Q: The target is a bacterial IS200/IS605 family transposase: MAQTLTKVYIYVVFSTKNRDDLIAPEFEKELFAYIGGVLRKHNSVLIAANGTENHVHLLISQSKNISLSDLLRELKKASSLWIKTKNSVFKNFQWQAGFGAFSIGQSQIETVMNYIAGQKEHHRTELFEDEYRKFLQKYEVDFDEQYFLD

The starting minibinder is: DSVRVRVLRLEPDYAEFLVEVKKDGERYAFIIKANIGREPKSGYPKAVIRAYEISKETGELREVGSAELEAEEITPAMLLAHGLLIIRLYLNQ

A model of the two together, with the target as the first chain:
């Protein structure tokens, strides 16, 4: 019998509530280490991480035994509580509800790691939704207005 | 290089886009399909977005990637943006 592999690769993005600039660069290393620890408790591995003052970008290898929504809800809950213990300025820290997540094939891992590594240069002050709107601005987009309005 | 998009369907719980890409002298065609529902525990809108490459020779669809989106509000632009990033990651691998 062939063994069944239950790990998947997911690229995940989420932000601080109201995009508050609370994640200082010197704090990031400790935050990503903590996130890695939480993921390990759920049979998952943090492969790559980067961020800005208000966003995190994670590449995760996860078990299929938990839904992505449940995993990220637990991650956000645990990390928010942990962040609040670090300094009184974080007393009211919250993550923004929701996330974007992309299923990543093995052949795409290097491309995604490079994309993540560049995030401080490309997205240091941008909103979660604004990242995708700026992505659209890089491409010529031609909508048929009749179909769109219908 | 260019990207052209046509909206094929746009409904409260489903969206479908046709995407044509010119990249490095080559032409590609894709379908983005998005299903919108609600996350059972949070009640927030949740979408599953899938992108398919259309075979030039047979017209058959092959899934090239997928994404999930959970947000307090989901718009057609967000669905399209996620689908386009799937295609970008596929073409740049």
């Amino acid at each position: 019998m062939a063994q069944t592999l239950t790990k998947v690769y997911i690229y995940v993005v989420f932000s601080t509530k109201n995009r508050d600039d609370l994640i200082a660069p010197e704090f990031e290393k400790e935050l990503f280490a903590y996130i890695g620890g939480v993921l390990r408790k759920h049979n998952s591995v943090l492969i790559a991480a980067n961020g800005t003052e208000n966003h995190v970008h994670l590449l995760i290898s996860q078990s299929k035994n938990i839904s992505l929504s449940d995993l990220l809800r637990e991650l956000k809950k645990a990390s928010s509580l942990w962040i609040k213990t670090k300094n009184s300025v974080f007393k009211n820290f919250q993550w923004q509800a929701g996330f974007g997540a992309f299923s990543i094939g093995q052949s795409q891992i290097e491309t995604v790691m490079n994309y993540i590594a560049g995030q401080k240069e490309h997205h240091r002050t941008e909103l979660f939704e604004d990242e995708y709107r700026k992505f659209l601005q890089k491409y010529e987009v031609d909508f048929d207005e009749q179909y769109f309005l219908d | 290089d260019s990207v052209r998009v046509r909206v094929l369907r746009l409904e409260p719980d489903y969206a479908e886009f046709l995407v044509e890409v010119k990249k490095d002298g080559e032409r590609y065609a894709f379908i983005i399909k998005a299903n919108i529902g609600r996350e059972p525990k949070s009640g927030y809108p949740k979408a599953v977005i899938r992108a398919y490459e259309i075979s030039k020779e047979t017209g058959e669809l092959r899934e090239v990637g997928s994404a999930e989106l959970e947000a307090e509000e989901i718009t057609p632009a967000m669905l399209l943006a996620h689908g386009l990033l799937i295609i970008r990651l596929y073409l740049n691998q």

Where do they meet?

A: The binder's fifth strand pairs with the target strand running from Phe99 to Ser103, while its helix lies against the target's Phe102, Val112 and Tyr132. All structures and binding outcomes here are computed, not measured.

Q: True or false: lysine in place of the binder's Glu70 changes predicted binding very little.

A: False; it deteriorates sharply. Glu70 hydrogen-bonds to the target's Ser69, rests against Gly98 and Phe99, and pairs backbones with Phe99. Lysine yields no reliable pose, perhaps because of the reversed charge. The starting design remains the incumbent, the best so far.

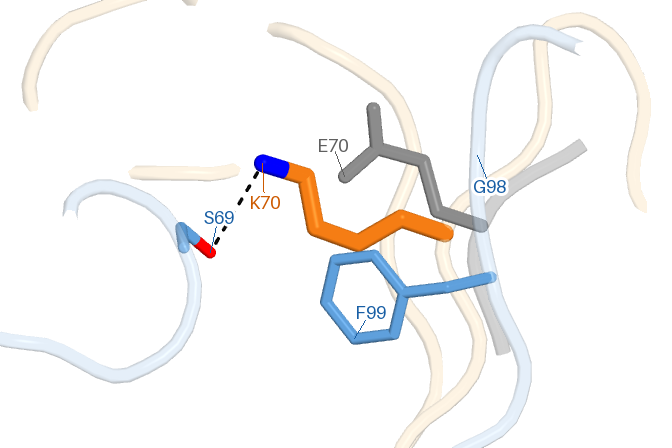
Lysine in place of Glu70, with the old side chain gray, the new orange, and the target's Ser69, Gly98 and Phe99 blue. The close-ups each come from a single predicted structure, whose polar contacts are dashed; only those that persist from model to model count as bonds in the text.

Q: Would isoleucine in place of Glu68 be worth keeping?

A: Yes, predicted binding improves greatly. Both residues bond to the backbone of the target's Ala101, but isoleucine also packs against Phe99, and its branched, nonpolar side chain suits a strand. The binder's Glu72 gains a salt bridge to the target's Lys17, and its Leu85 and Arg88 reach Tyr115. This mutant becomes the incumbent.

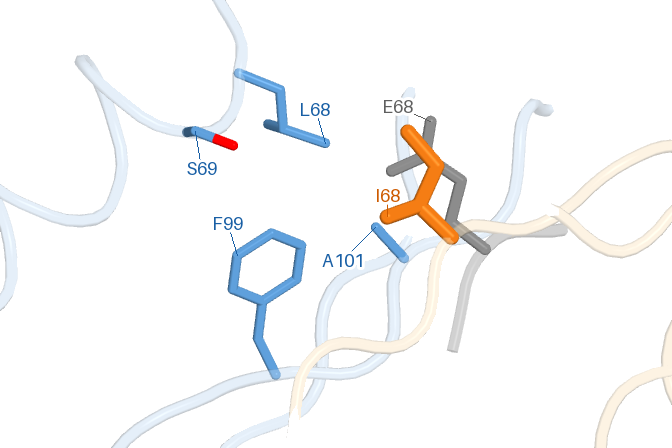
Isoleucine in place of Glu68, beside the target's Phe99 and Ala101.

Q: How would aspartate in place of Glu70 change engagement?

A: It weakens modelled engagement severely. Glutamate lay against the target's Gly98 and Phe99; aspartate cannot be docked with confidence. Charge alone seems insufficient, so length or strand preference may matter.

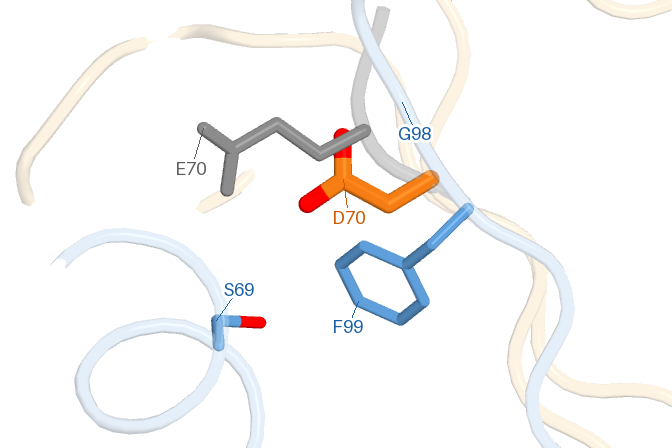
Aspartate in place of Glu70, near the target's Ser69, Gly98 and Phe99.

Q: Verdict on methionines in place of Glu72 and Leu85?

A: Neutral in the prediction, so neither is kept. Met72 still touches the target's Ala97 but loses the salt bridge to Lys17 and a hydrogen bond to Gln96. Met85 covers the target's Phe102 and Tyr115, as leucine did.

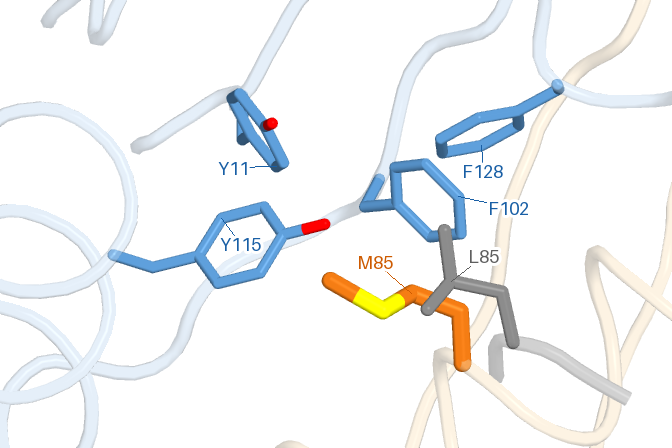
Methionine in place of Leu85, near the target's Phe102 and Tyr115.

Q: Should the mutant with arginine in place of Ile68 and tyrosine in place of Asn92 bind worse than the incumbent?

A: Yes, far worse, by prediction. The binder shifts, Arg68 trades the target's Phe99 for its Leu68, and Tyr92 only grazes the target's Thr111, losing a backbone hydrogen bond. Either replacement could be responsible.

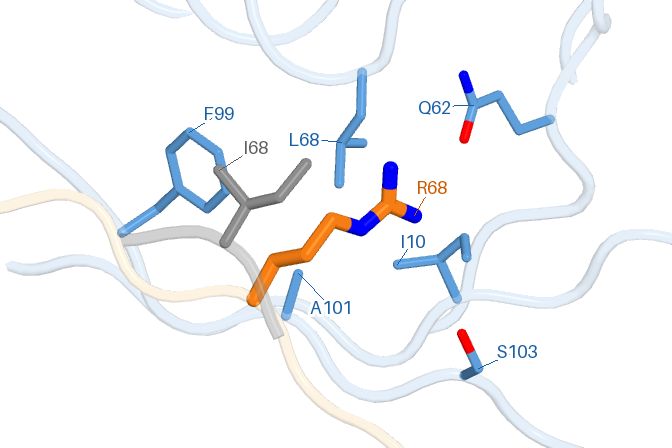
Arginine in place of Ile68, near the target's Leu68, Phe99 and Ala101.

Q: How does isoleucine in place of His82 change affinity?

A: It is predicted to lower it steeply. His82, on the binder's helix, lies against the target's Phe102, and with isoleucine no dependable complex emerges. A flat ring may fit there better than a branched chain.

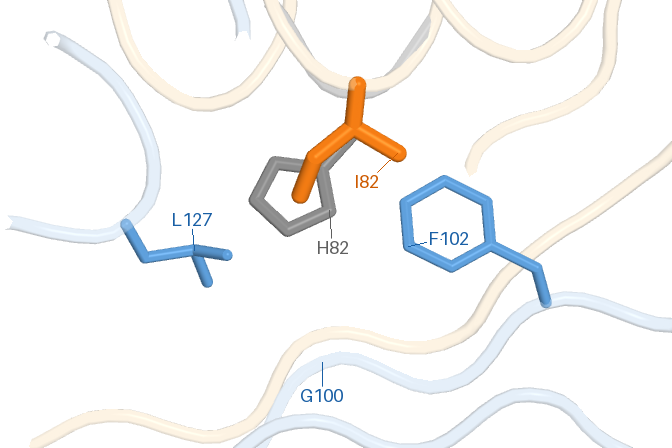
Isoleucine in place of His82, laid onto the earlier pose near the target's Gly100, Phe102 and Leu127.

Q: True or false: serine in place of Val7, with lysine in place of Glu70, changes predicted binding very little.

A: False; it deteriorates greatly, and the pose becomes uncertain. Val7 only brushed the target's Tyr147 and Phe148. Lys70 alone was very damaging earlier, so it could account for this.

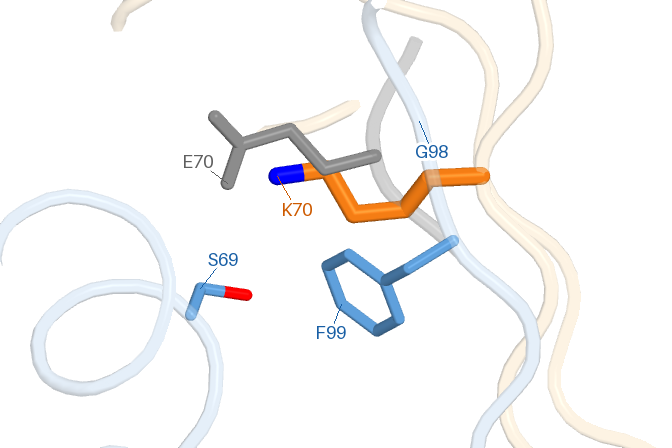
Lysine in place of Glu70, beside the target's Ser69, Gly98 and Phe99.

Q: Would arginine in place of Lys23 be worth keeping?

A: Not especially; predicted binding barely changes. Neither residue, on the binder's second strand, makes lasting contact with the target.

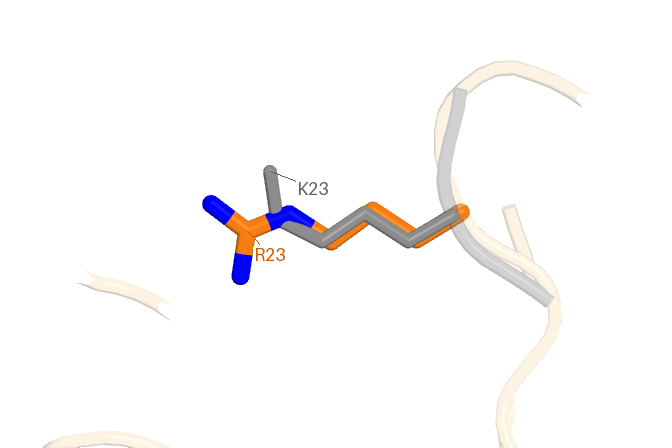
Arginine in place of Lys23, with the old binder laid onto the new pose and no target residue close enough to draw.

Q: How would valine in place of Ile68 change engagement?

A: It weakens predicted engagement. The backbone bond to the target's Ala101 survives, but the packing against Phe99 goes. Valine, one carbon smaller, apparently falls short of the ring.

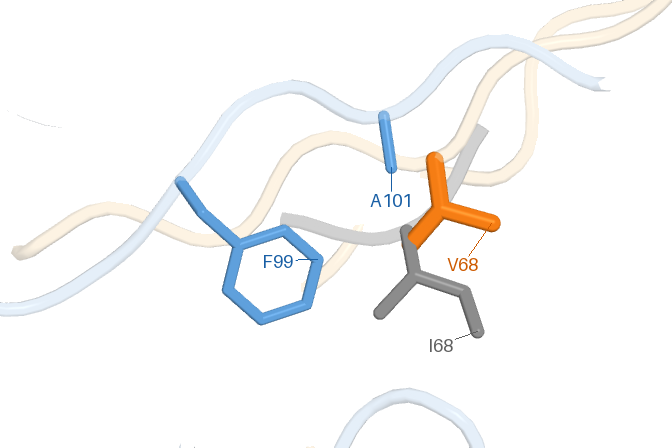
Valine in place of Ile68, near the target's Phe99 and Ala101.

Q: Verdict on serine in place of Lys46 and glutamine in place of Met78?

A: Beneficial in the model, making this the incumbent. Lys46, on the fourth strand, skimmed the target's Ser69; Ser46 makes no steady contact, nor does either residue at helix position 78. The binder resettles, its Leu85 reaching the target's Leu127 and its Glu39 losing a hydrogen bond to Ser69. These contacts do not clearly explain the gain, and neither replacement can be credited alone.

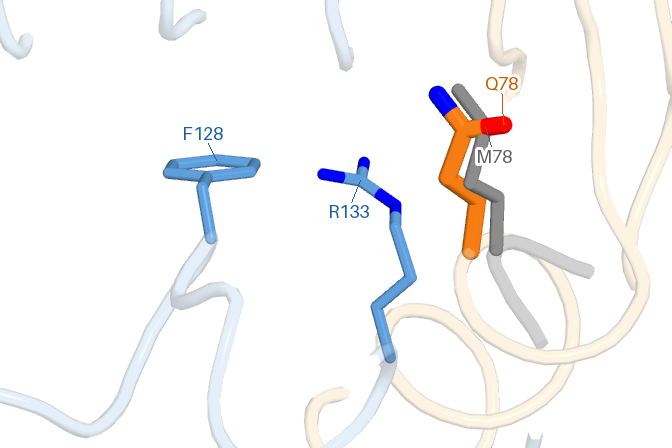
Glutamine in place of Met78, near the target's Phe128 and Arg133.

Q: Should lysine in place of Ile68 bind worse than the incumbent?

A: Yes, it is expected to. Lysine keeps the contacts with the target's Phe99 and Ala101 and adds a hydrogen bond to Ser69, while the binder's Leu85 leaves Leu127. Placing a charge in this packing site may cost more than the bond repays.

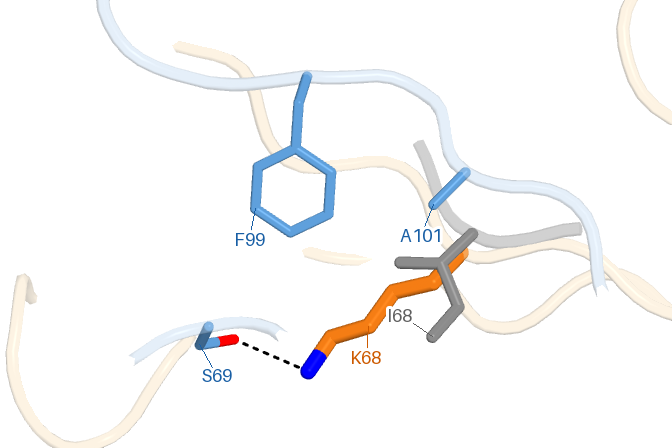
Lysine in place of Ile68, beside the target's Ser69, Phe99 and Ala101.

Q: How do isoleucine in place of Leu80 and aspartate in place of Leu85 change affinity?

A: Predicted affinity falls steeply, and no trustworthy pose remains. The incumbent's Leu80 has no steady target contact, whereas its Leu85 nestles among the target's Phe102, Tyr115 and Leu127. Burying a charge there is the likelier cause, though the replacements are not separated.

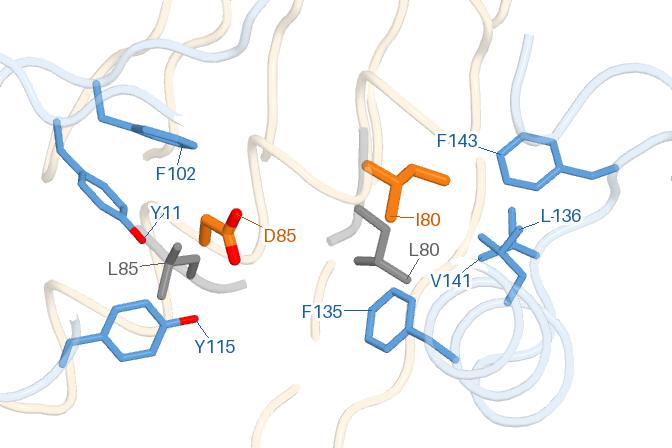
Aspartate in place of Leu85 and isoleucine in place of Leu80, near the target's Phe102, Tyr115, Phe135 and Leu136.

Q: True or false: tryptophan in place of Leu84 changes predicted binding very little.

A: True, so it is not kept. Tryptophan reaches the target's Phe135, which the incumbent's leucine does not, but the pose moves and the binder's Leu85 loses Leu127. The changes may cancel.

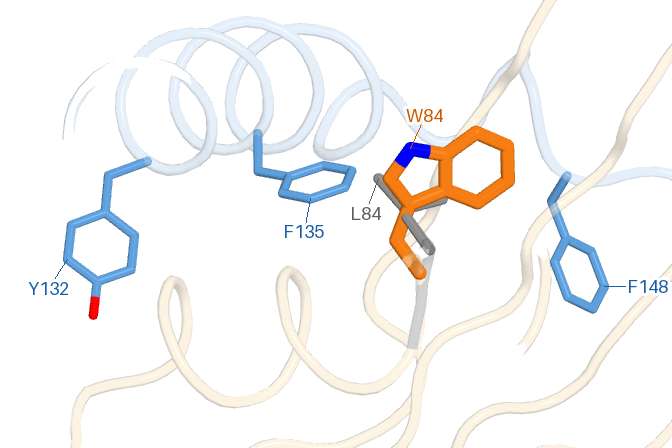
Tryptophan in place of Leu84, near the target's Tyr132, Phe135 and Phe148.

Q: Would leucine in place of Ile68 be worth keeping?

A: Not especially; computed binding stays about level. Leucine preserves the contacts with the target's Phe99 and Ala101 while others rearrange. A nonpolar side chain of this size seems sufficient.

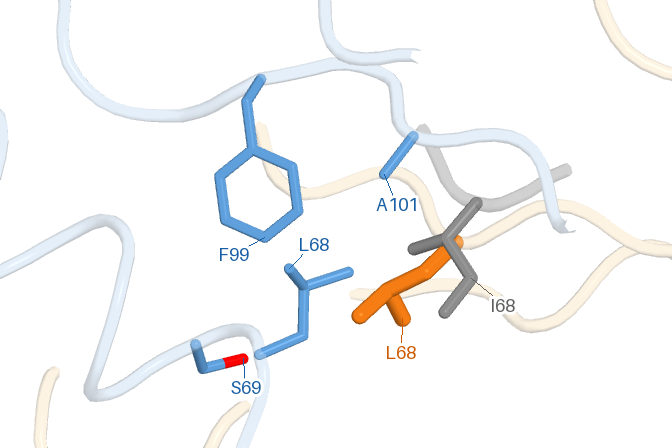
Leucine in place of Ile68, near the target's Phe99 and Ala101.

Q: How would phenylalanine in place of Leu89 change engagement?

A: It strengthens predicted engagement. From the binder's helix, leucine touched only the target's Val112. With a shift in pose, phenylalanine also meets Tyr11, Ile104 and Tyr115, plausibly filling a hydrophobic pocket. This mutant becomes the incumbent.

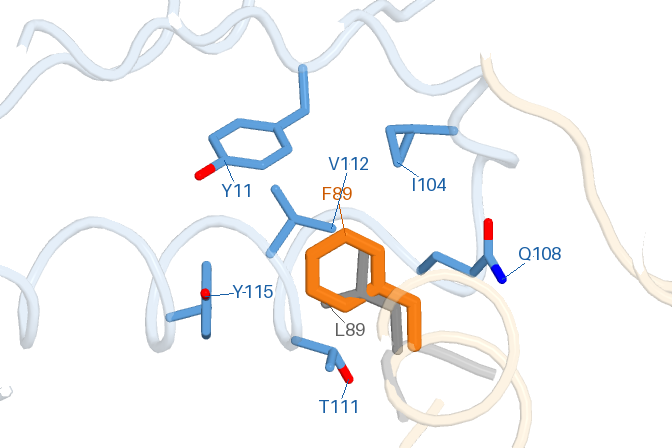
Phenylalanine in place of Leu89, among the target's Tyr11, Ile104, Val112 and Tyr115.

Q: Verdict on alanine in place of Glu70 and isoleucine in place of Leu91?

A: Strongly detrimental in the prediction, with no convincing placement on the target. Leu91 had no steady contact, so suspicion falls on losing Glu70's packing against the target's Gly98 and Phe99.

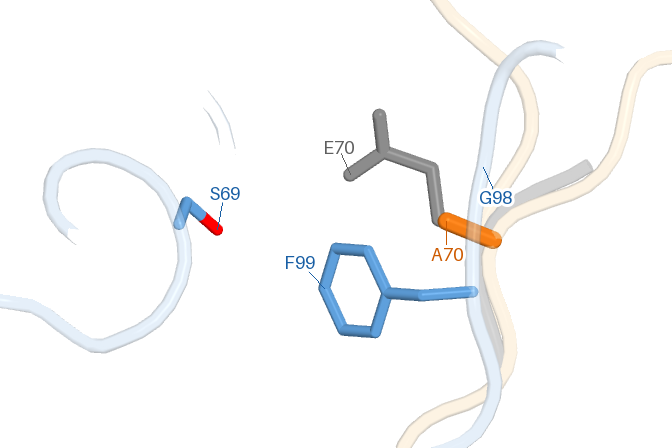
Alanine in place of Glu70, laid onto the earlier pose near the target's Ser69, Gly98 and Phe99.

Q: Should alanine in place of Lys22, with glycine in place of Asn92, bind worse than the incumbent?

A: No, predicted binding is about the same, and the incumbent stays. Neither residue at position 22 steadily touches the target. Gly92 loses the backbone bond to the target's Thr111; as the pose shifts, the binder's Gln93 leaves Ser107 and Gln108, and its Ala81 meets Glu129. The helix-end contacts look dispensable here.

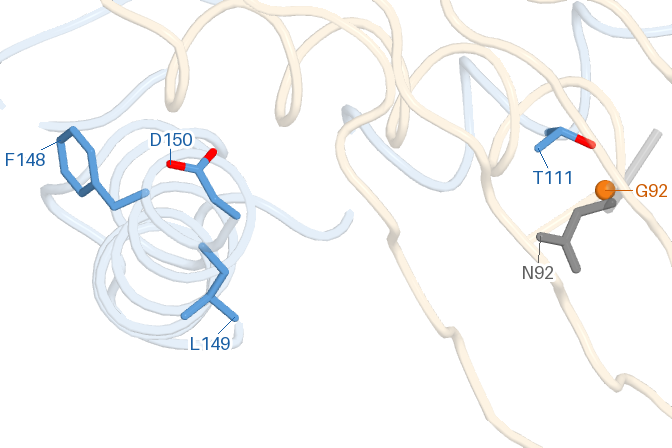
Glycine in place of Asn92, near the target's Thr111 and Phe148.

Q: Which design comes out best?

A: The one carrying Ser46, Ile68, Gln78 and Phe89, which is predicted to bind far better than the start, in a confidently modelled complex.

Its sequence is: DSVRVRVLRLEPDYAEFLVEVKKDGERYAFIIKANIGREPKSGYPSAVIRAYEISKETGELREVGSAILEAEEITPAQLLAHGLLIIRFYLNQ

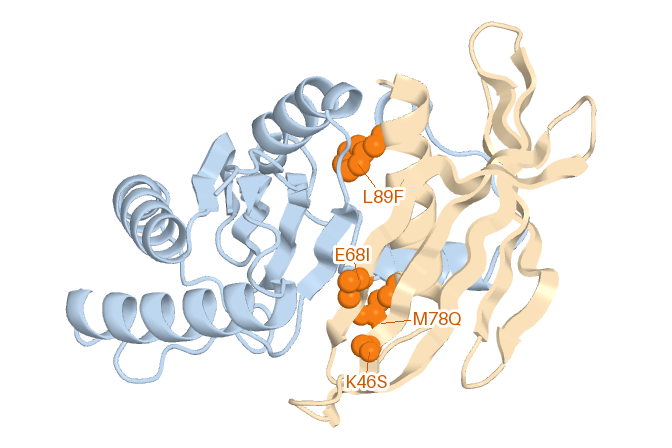
The whole final complex, with the target pale blue, the binder pale orange and the changed side chains as orange spheres.

Q: What does this target want from a binder?

A: The predictions favor a strand paired with the target's Phe99 to Ser103, carrying isoleucine or leucine at binder position 68 and glutamate at 70. On the helix, they favor histidine at 82 against the target's Phe102, leucine or perhaps methionine at 85 against Phe102 and Tyr115, and phenylalanine at 89 among Tyr11, Ile104, Val112 and Tyr115. Ser46 and Gln78 help as a pair, for unclear reasons. The predictions disfavor charged residues or valine at 68, every replacement tried at 70, isoleucine at 82, and probably a charge at 85.